Refining a minibinder against chloroplast outer envelope pore protein 21

The starting design is a 74-residue minibinder that lays two helices against the strands and loops of its target, the chloroplastic outer envelope pore protein 21 from Pentapetalae. All structures and binding effects here are computed, so experiments might show something different.

Target sequence: METSLRYGKDSKALRIYAKEKIPIDSNTRLQVHGELDTRVGAPSYVSAMIRHFYPDLSASFGLGVQYDKHEKLRYTVRGKKVFPVTSTGLLSFNIKGRCEVDKEFKQRKSRGAAEFSWSIFNFQKDQDVRFKLGYEVVDKAPYMQIRENNWTVNADANGRWNVRYDL

Starting binder sequence: SPEFEGESPEERERRARKYTRNAMDAFFFMIAVYEEYMRNRNSPESVRASLLLALDLMGKSFVRLVRMAIEAAQ

The two are predicted to dock like this:
């Protein structure tokens, strides 16, 4: 089980995140995840998704459901394609998309992004660092991510940010 | 797993320092969460319980990182 603590501008509440990955076969897994909002002491959402990986294409596809405290059910689809820039894959270009619909198919939210990802191991002695710089096409917003060991910080040009600590 | 195969004494020491730093980060973050718990002393039990759960999870992570640092230093 993967756990993390999360905090961001939008909610301004400490959240406990948990994810479990259950392999179905070598290229397919069930992922279940959710967040507990410590400001209210209750779950914010629970999500389940089946992801399939296409190693020959460096791509993946996911289909899932999400239950929110305010909305009863949403369906989610996502895809990702990785283009290695270096032979090691430590520098890559990624294209990703996500679409969510409610159970009545009346509201749809789409996200799409393109990003560069740089992974640097053993930076300044014993620091593993990853840097991402990307563009989210729906909000038309540049964004960045910096990960150093267990810390992750995300920020975008619309002034949104969040911090994550992996447990 | 491959963590002990081919690892030099210097690589082992670097790994121990990494785990030690991560443990220190967890400890200082635990202090911050504890301070939030104290700010919520009059809050509903579900709120206080969720903050205690966060402290418990961090405490377990801290102990694990300390154990990994000690093991790597040997």
């Amino acid at each position: 089980m993967e756990t993390s603590l999360r905090y961001g501008k939008d909610s301004k509440a400490l959240r406990i995140y948990a994810k479990e990955k259950i392999p179905i076969d070598s290229n397919t897994r069930l992922q279940v995840h959710g967040e507990l909002d410590t400001r209210v002491g209750a779950p914010s959402y629970v999500s389940a998704m089946i992801r399939h990986f296409y190693p020959d294409l460096s791509a993946s596809f996911g289909l899932g459901v999400q239950y929110d405290k305010h909305e009863k059910l949403r369906y989610t689809v996502r895809g990702k394609k990785v283009f290695p820039v270096t032979s090691t894959g430590l520098l890559s270009f990624n294209i990703k998309g996500r679409c969510e619909v409610d159970k009545e198919f009346k509201q749809r939210k789409s996200r799409g992004a393109a990003e560069f990802s740089w992974s640097i191991f053993n930076f300044q002695k014993d620091q593993d660092v990853r840097f991402k710089l990307g563009y989210e096409v729906v909000d038309k917003a540049p964004y960045m991510q910096i990960r150093e060991n267990n810390w992750t910080v995300n920020a975008d040009a619309n002034g949104r940010w969040n911090v994550r600590y992996d447990l | 797993s491959p963590e002990f195969e081919g690892e030099s004494p210097e690589e082992r020491e670097r790994r121990a320092r990494k785990y030690t730093r991560n443990a220190m980060d967890a400890f200082f973050f635990m202090i911050a969460v504890y301070e939030e718990y104290m700010r919520n002393r009059n809050s509903p039990e579900s709120v206080r319980a969720s903050l205690l759960l966060a402290l418990d999870l961090m405490g377990k992570s801290f102990v694990r990182l300390v154990r990994m640092a000690i093991e790597a230093a040997q």

On the binder's first helix, R14, R17, K18 and R21 meet an acidic target loop carrying D126 and D128. Farther along, binder F29 rests against target L5, W151 and Y165, and binder V33 against target L14. The second helix runs from binder S46, beside target G41, past target T38 and I16 to binder S61 and R64, which reach the target's last residue, L167. Each step is compared with the parent sequence, the best design up to that point.

Step 1 makes the substitution A26→I in the first helix, where the alanine only grazes target Y165. Computed binding goes up, and the variant becomes the parent sequence. The isoleucine packs against Y165, probably because its larger hydrophobic side chain reaches an aromatic surface that a methyl group leaves mostly uncovered. The gain comes even though binder L57 loses contact with target L167, and binder M58 with target Y165.

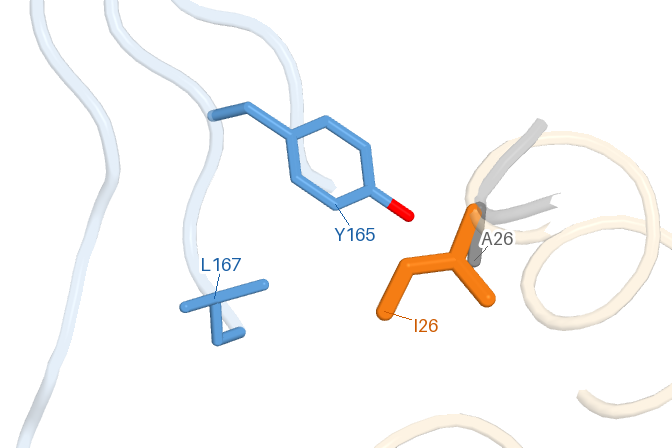
A26→I near target Y165 and L167, with the old side chain in gray, the new one in orange and target residues in blue. Dashes in these pictures mark polar contacts in a single prediction; the description keeps to bonds found in a majority of the models.

Step 2 introduces F27→Y/F29→M. Binder F27 has no lasting contact with the target, while F29 touches target L5, W151 and Y165. The pair is predicted to bind better, and both substitutions are kept. Y27 stays off the target, and M29 retains W151 and Y165 but gives up L5. Binder R14, K18 and D25 gain contacts with target N122, N149 and Y165, respectively. A flexible methionine may let the helix settle against the aromatic rings, but neither substitution is tested alone, so neither can take the credit.

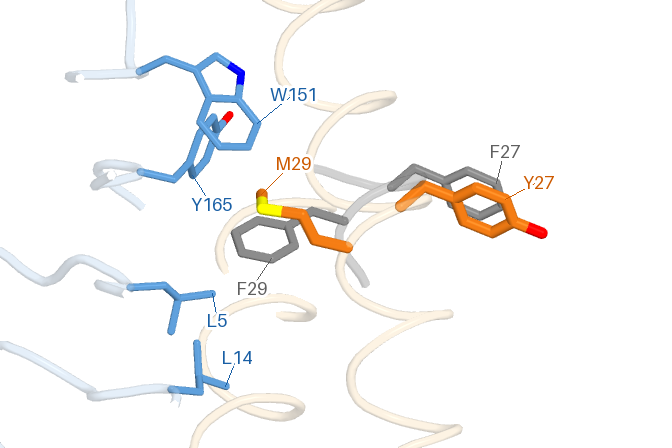
F27→Y/F29→M, shown with target L5, L14, W151 and Y165.

Step 3 tries T20→I/S46→N. Binder T20 does not engage the target, and S46 lies against target G41. Computed binding is about the same, so the parent sequence stays. I20 finds no partner, while N46 keeps the G41 contact and hydrogen bonds to the backbone of target V40 and G41. Binder R64 also bonds to the backbone of target L167. Such bonds may simply replace bonds to water, leaving little net benefit.

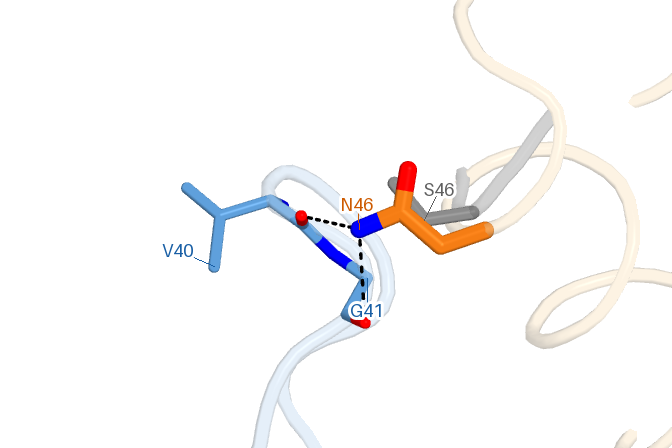
S46→N beside target V40 and G41.

In step 4 the substitutions are N22→Q/S61→A. Binder N22 hydrogen bonds to target N150 and has a backbone hydrogen bond with target Y165, while binder S61 touches target L167. Predicted binding hardly moves, and neither is carried forward. The new residues preserve those interactions, suggesting that a longer amide and another small side chain are tolerated. The contacts that binder R14, K18 and D25 gained in step 2 disappear without an evident net cost.

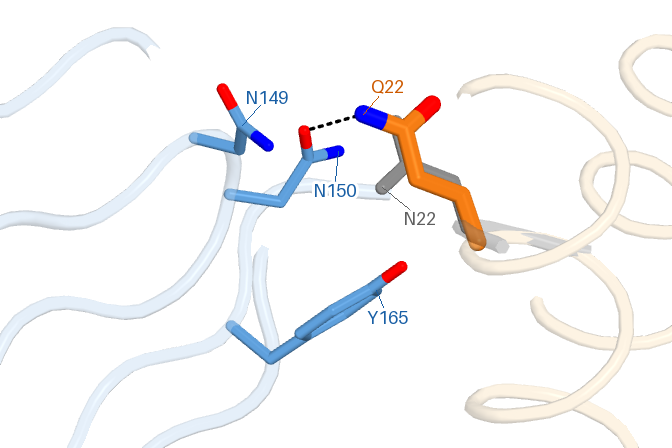
N22→Q with target N149, N150 and Y165.

Step 5 tests A54→V in the second helix, where the alanine sits against target I16. The variant is predicted to bind worse and is dropped. Valine reaches target L5 and L14 as well as I16, but binder V33 loses target L14 and binder S50 loses target L36. The likely explanation is that a branched side chain crowds an already snug site and displaces its neighbours. More contacts at one position need not improve the whole interface.

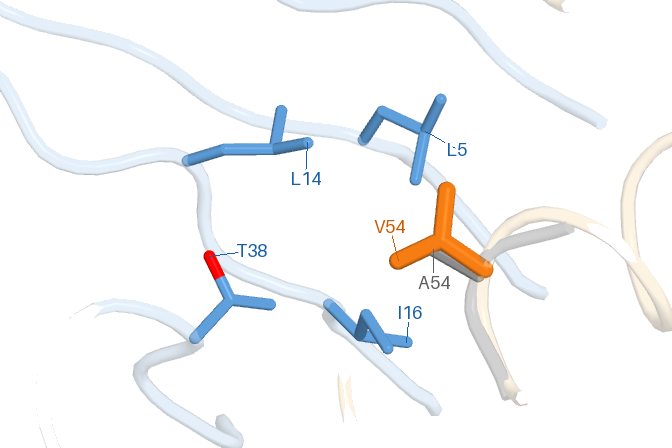
A54→V among target L5, L14, I16 and T38.

Step 6 makes S61→L, replacing the serine that touches target L167. Computed binding goes down, so serine stays. Leucine contacts both target Y165 and L167, and binder L57 regains L167. On the first helix, however, N22 loses its backbone hydrogen bond with target Y165, and R14 and K18 part from target N122 and N149. Since alanine is tolerated here in step 4, the trouble is probably bulk, which may disturb how the two helices share the surface around Y165.

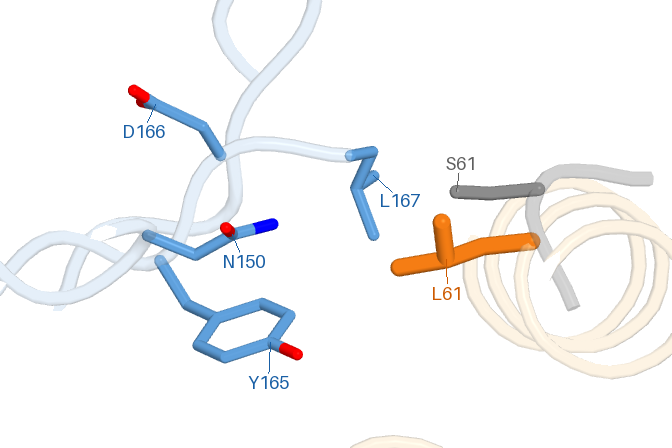
S61→L with target N150, Y165, D166 and L167.

Step 7 introduces L65→N at a second-helix position with no stable target contact. Computed binding goes up, and N65 joins the parent sequence. The asparagine does not engage the target either, although binder D25 now packs against target W151 and binder M58 against target L167. An indirect shift in how the helices sit is possible, but contacts at position 65 do not explain the gain.

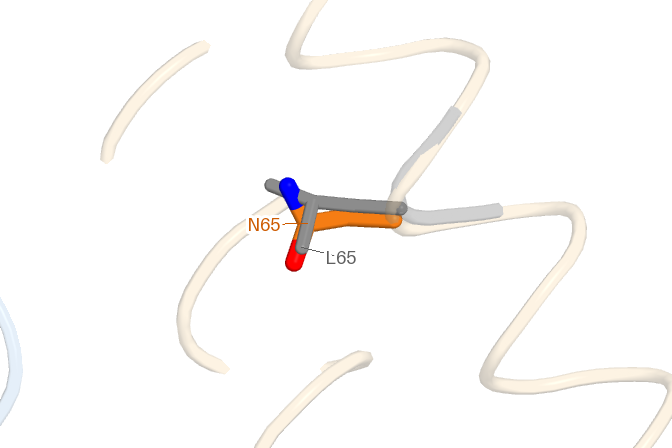
L65→N, with no target residue near enough to be drawn.

Step 8 tries N22→W. In the current parent sequence, this asparagine only brushes target N150 and Y165. With tryptophan the design is predicted to bind worse, and N22 is retained. The new ring lies against target N149 and N150, but binder D25 loses both its hydrogen bond and its packing with target W151. The large indole seems to make room for itself at the expense of a more useful interaction one helical turn away.

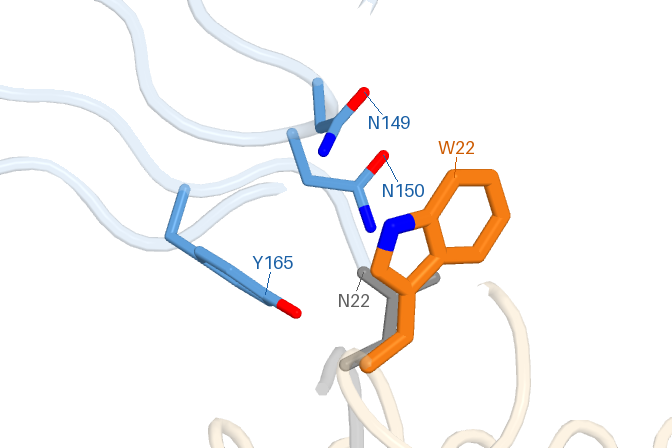
N22→W next to target N149, N150 and Y165.

Step 9 makes R14→T, where the arginine leans on target N122. There is no clear change in computed binding, and the parent sequence stands. Threonine touches target K125 and D126 instead, and binder K18 forms a salt bridge with target D128. This loop appears to accept different arrangements of similar worth.

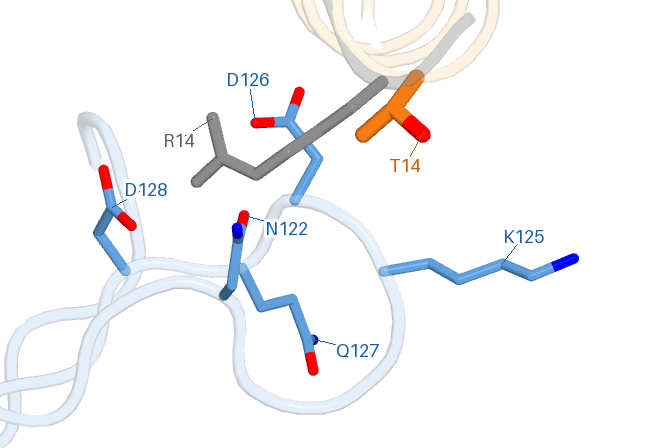
R14→T with target N122, K125, D126, Q127 and D128.

Step 10 combines N22→Q/I26→A. Binder N22 is in marginal contact with target N150 and Y165, and binder I26 packs against Y165. Computed binding goes down sharply, and the pair is discarded. Q22 makes a backbone hydrogen bond with Y165, but A26 scarcely reaches that residue. Binder M29 loses target Y165 and binder S61 loses target L167, while binder M58 and L57 pick up those respective partners. Losing the isoleucine is the likelier cause, since step 1 isolates its benefit and Q22 is part of a neutral pair in step 4, though a contribution from glutamine cannot be excluded.

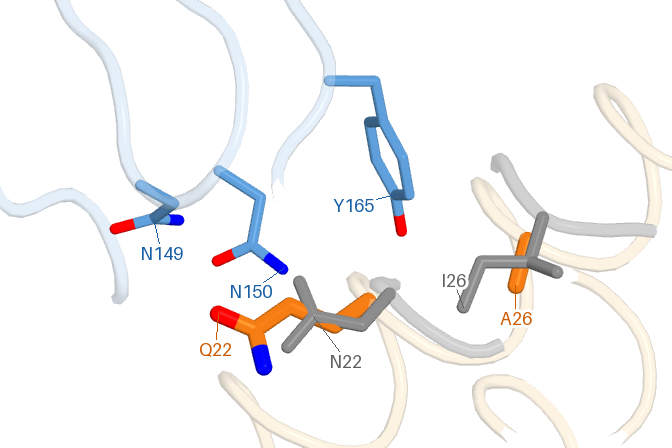
N22→Q/I26→A, shown with target N149, N150 and Y165.

Step 11 tests S46→H at the serine beside target G41. The variant is predicted to bind about as well as the parent sequence and is not adopted. Histidine keeps the G41 contact and hydrogen bonds to the backbone of target V40, while binder V47 gains target R39. As with asparagine in step 3, extra polar contact with this loop seems to be worth little.

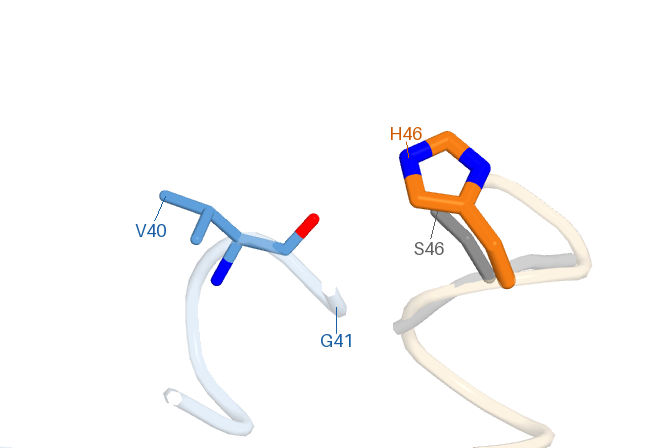
S46→H beside target V40 and G41.

Step 12 introduces D25→P. The aspartate both hydrogen bonds to target W151 and packs against it. Computed binding goes down, so D25 remains. Proline still touches W151 but makes no hydrogen bond to it, and binder M29 loses its contact with the same ring. Proline also lacks the backbone NH that a helix uses to hold its shape, so local distortion may add to the cost.

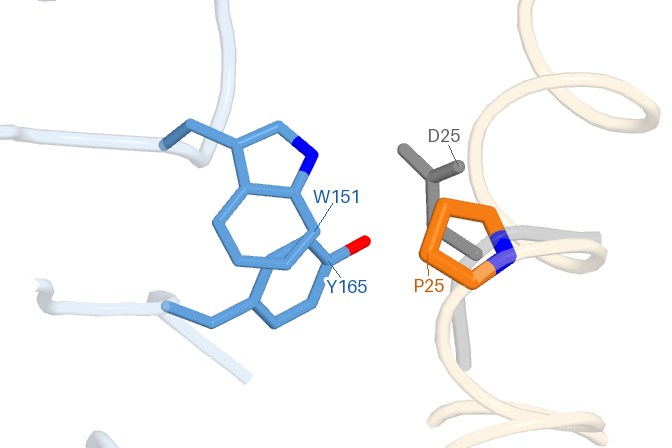
D25→P with target W151 and Y165.

Step 13 pairs R14→V/R21→E. Binder R14 touches target N122, and binder R21 forms a salt bridge with target E148. Predicted binding is essentially level, and both arginines stay. Valine contacts target K125 and D126, as threonine does in step 9, while E21 has no steady partner. The salt bridge may contribute little, as is common for charges exposed to water, although the two substitutions could also offset each other.

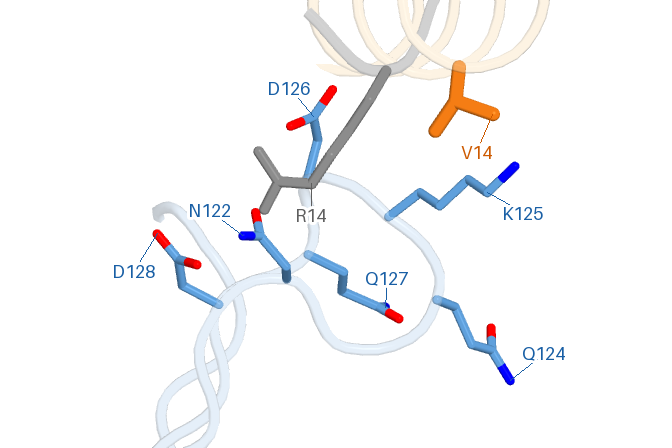
R14→V with target N122, Q124, K125, D126, Q127 and D128.

Step 14 makes S50→H. This serine nestles against target L36 and T38 and hydrogen bonds to the T38 backbone. The result is predicted to bind worse and is set aside. Histidine still touches L36 and T38 and adds target G41, but its hydrogen bond goes to the backbone of target A42 instead. The short hydroxyl side chain probably fits this loop in a way that the larger ring cannot.

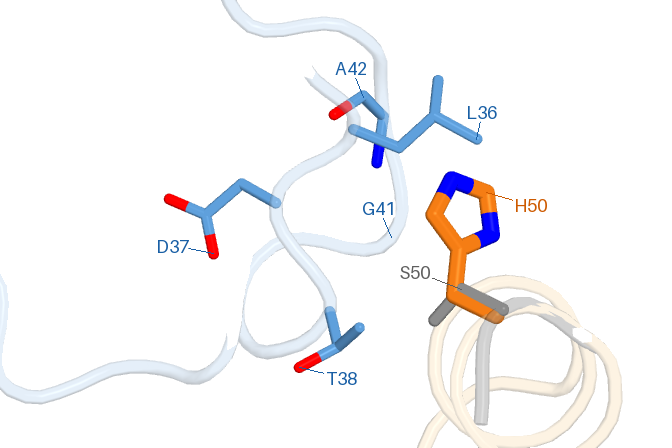
S50→H among target L36, D37, T38, G41 and A42.

Step 15 tries R17→K, where the arginine forms a salt bridge with target D126. Computed binding holds roughly steady, leaving the parent sequence in place. Lysine keeps the positive charge but makes no persistent target contact, which suggests that this salt bridge is dispensable.

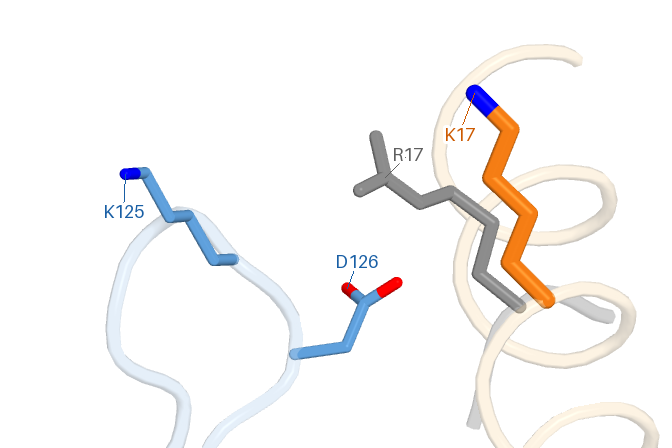
R17→K near target K125 and D126.

The best design overall is the one from step 7. It carries A26→I/F27→Y/F29→M/L65→N and is predicted to bind far better than the starting design.

Final binder sequence: SPEFEGESPEERERRARKYTRNAMDIYFMMIAVYEEYMRNRNSPESVRASLLLALDLMGKSFVRNVRMAIEAAQ

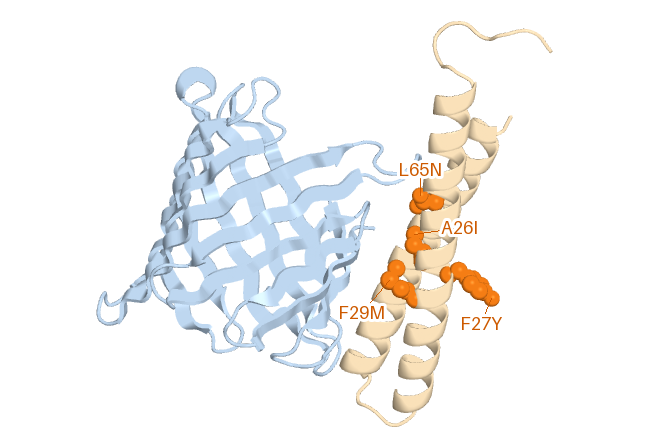
The whole final complex, with the target in pale blue, the binder in pale orange and side chains that differ from the start as orange spheres.

Against this target, the predictions favor a first helix that covers the aromatic strand residues W151 and Y165. On the binder, that means a substantial hydrophobic side chain such as isoleucine at 26 and a hydrogen-bonding residue such as aspartate at 25. Methionine at 29 touches both rings, though its benefit is seen only together with Y27. On the second helix, they favor small residues where the fit is close: serine at 50 against target T38, alanine at 54 against target I16, and serine or possibly alanine at 61 against target L167. Asparagine is preferred to leucine at binder position 65, for reasons that remain unclear.

Binder positions 14, 17, 21 and 46 appear permissive, with salt bridges and loop hydrogen bonds coming and going at little change in computed binding. The predictions argue against shrinking I26, placing proline at 25, or adding much bulk at 22, 50, 54 or 61, where the larger side chains that lower computed binding gain contacts of their own while displacing existing ones.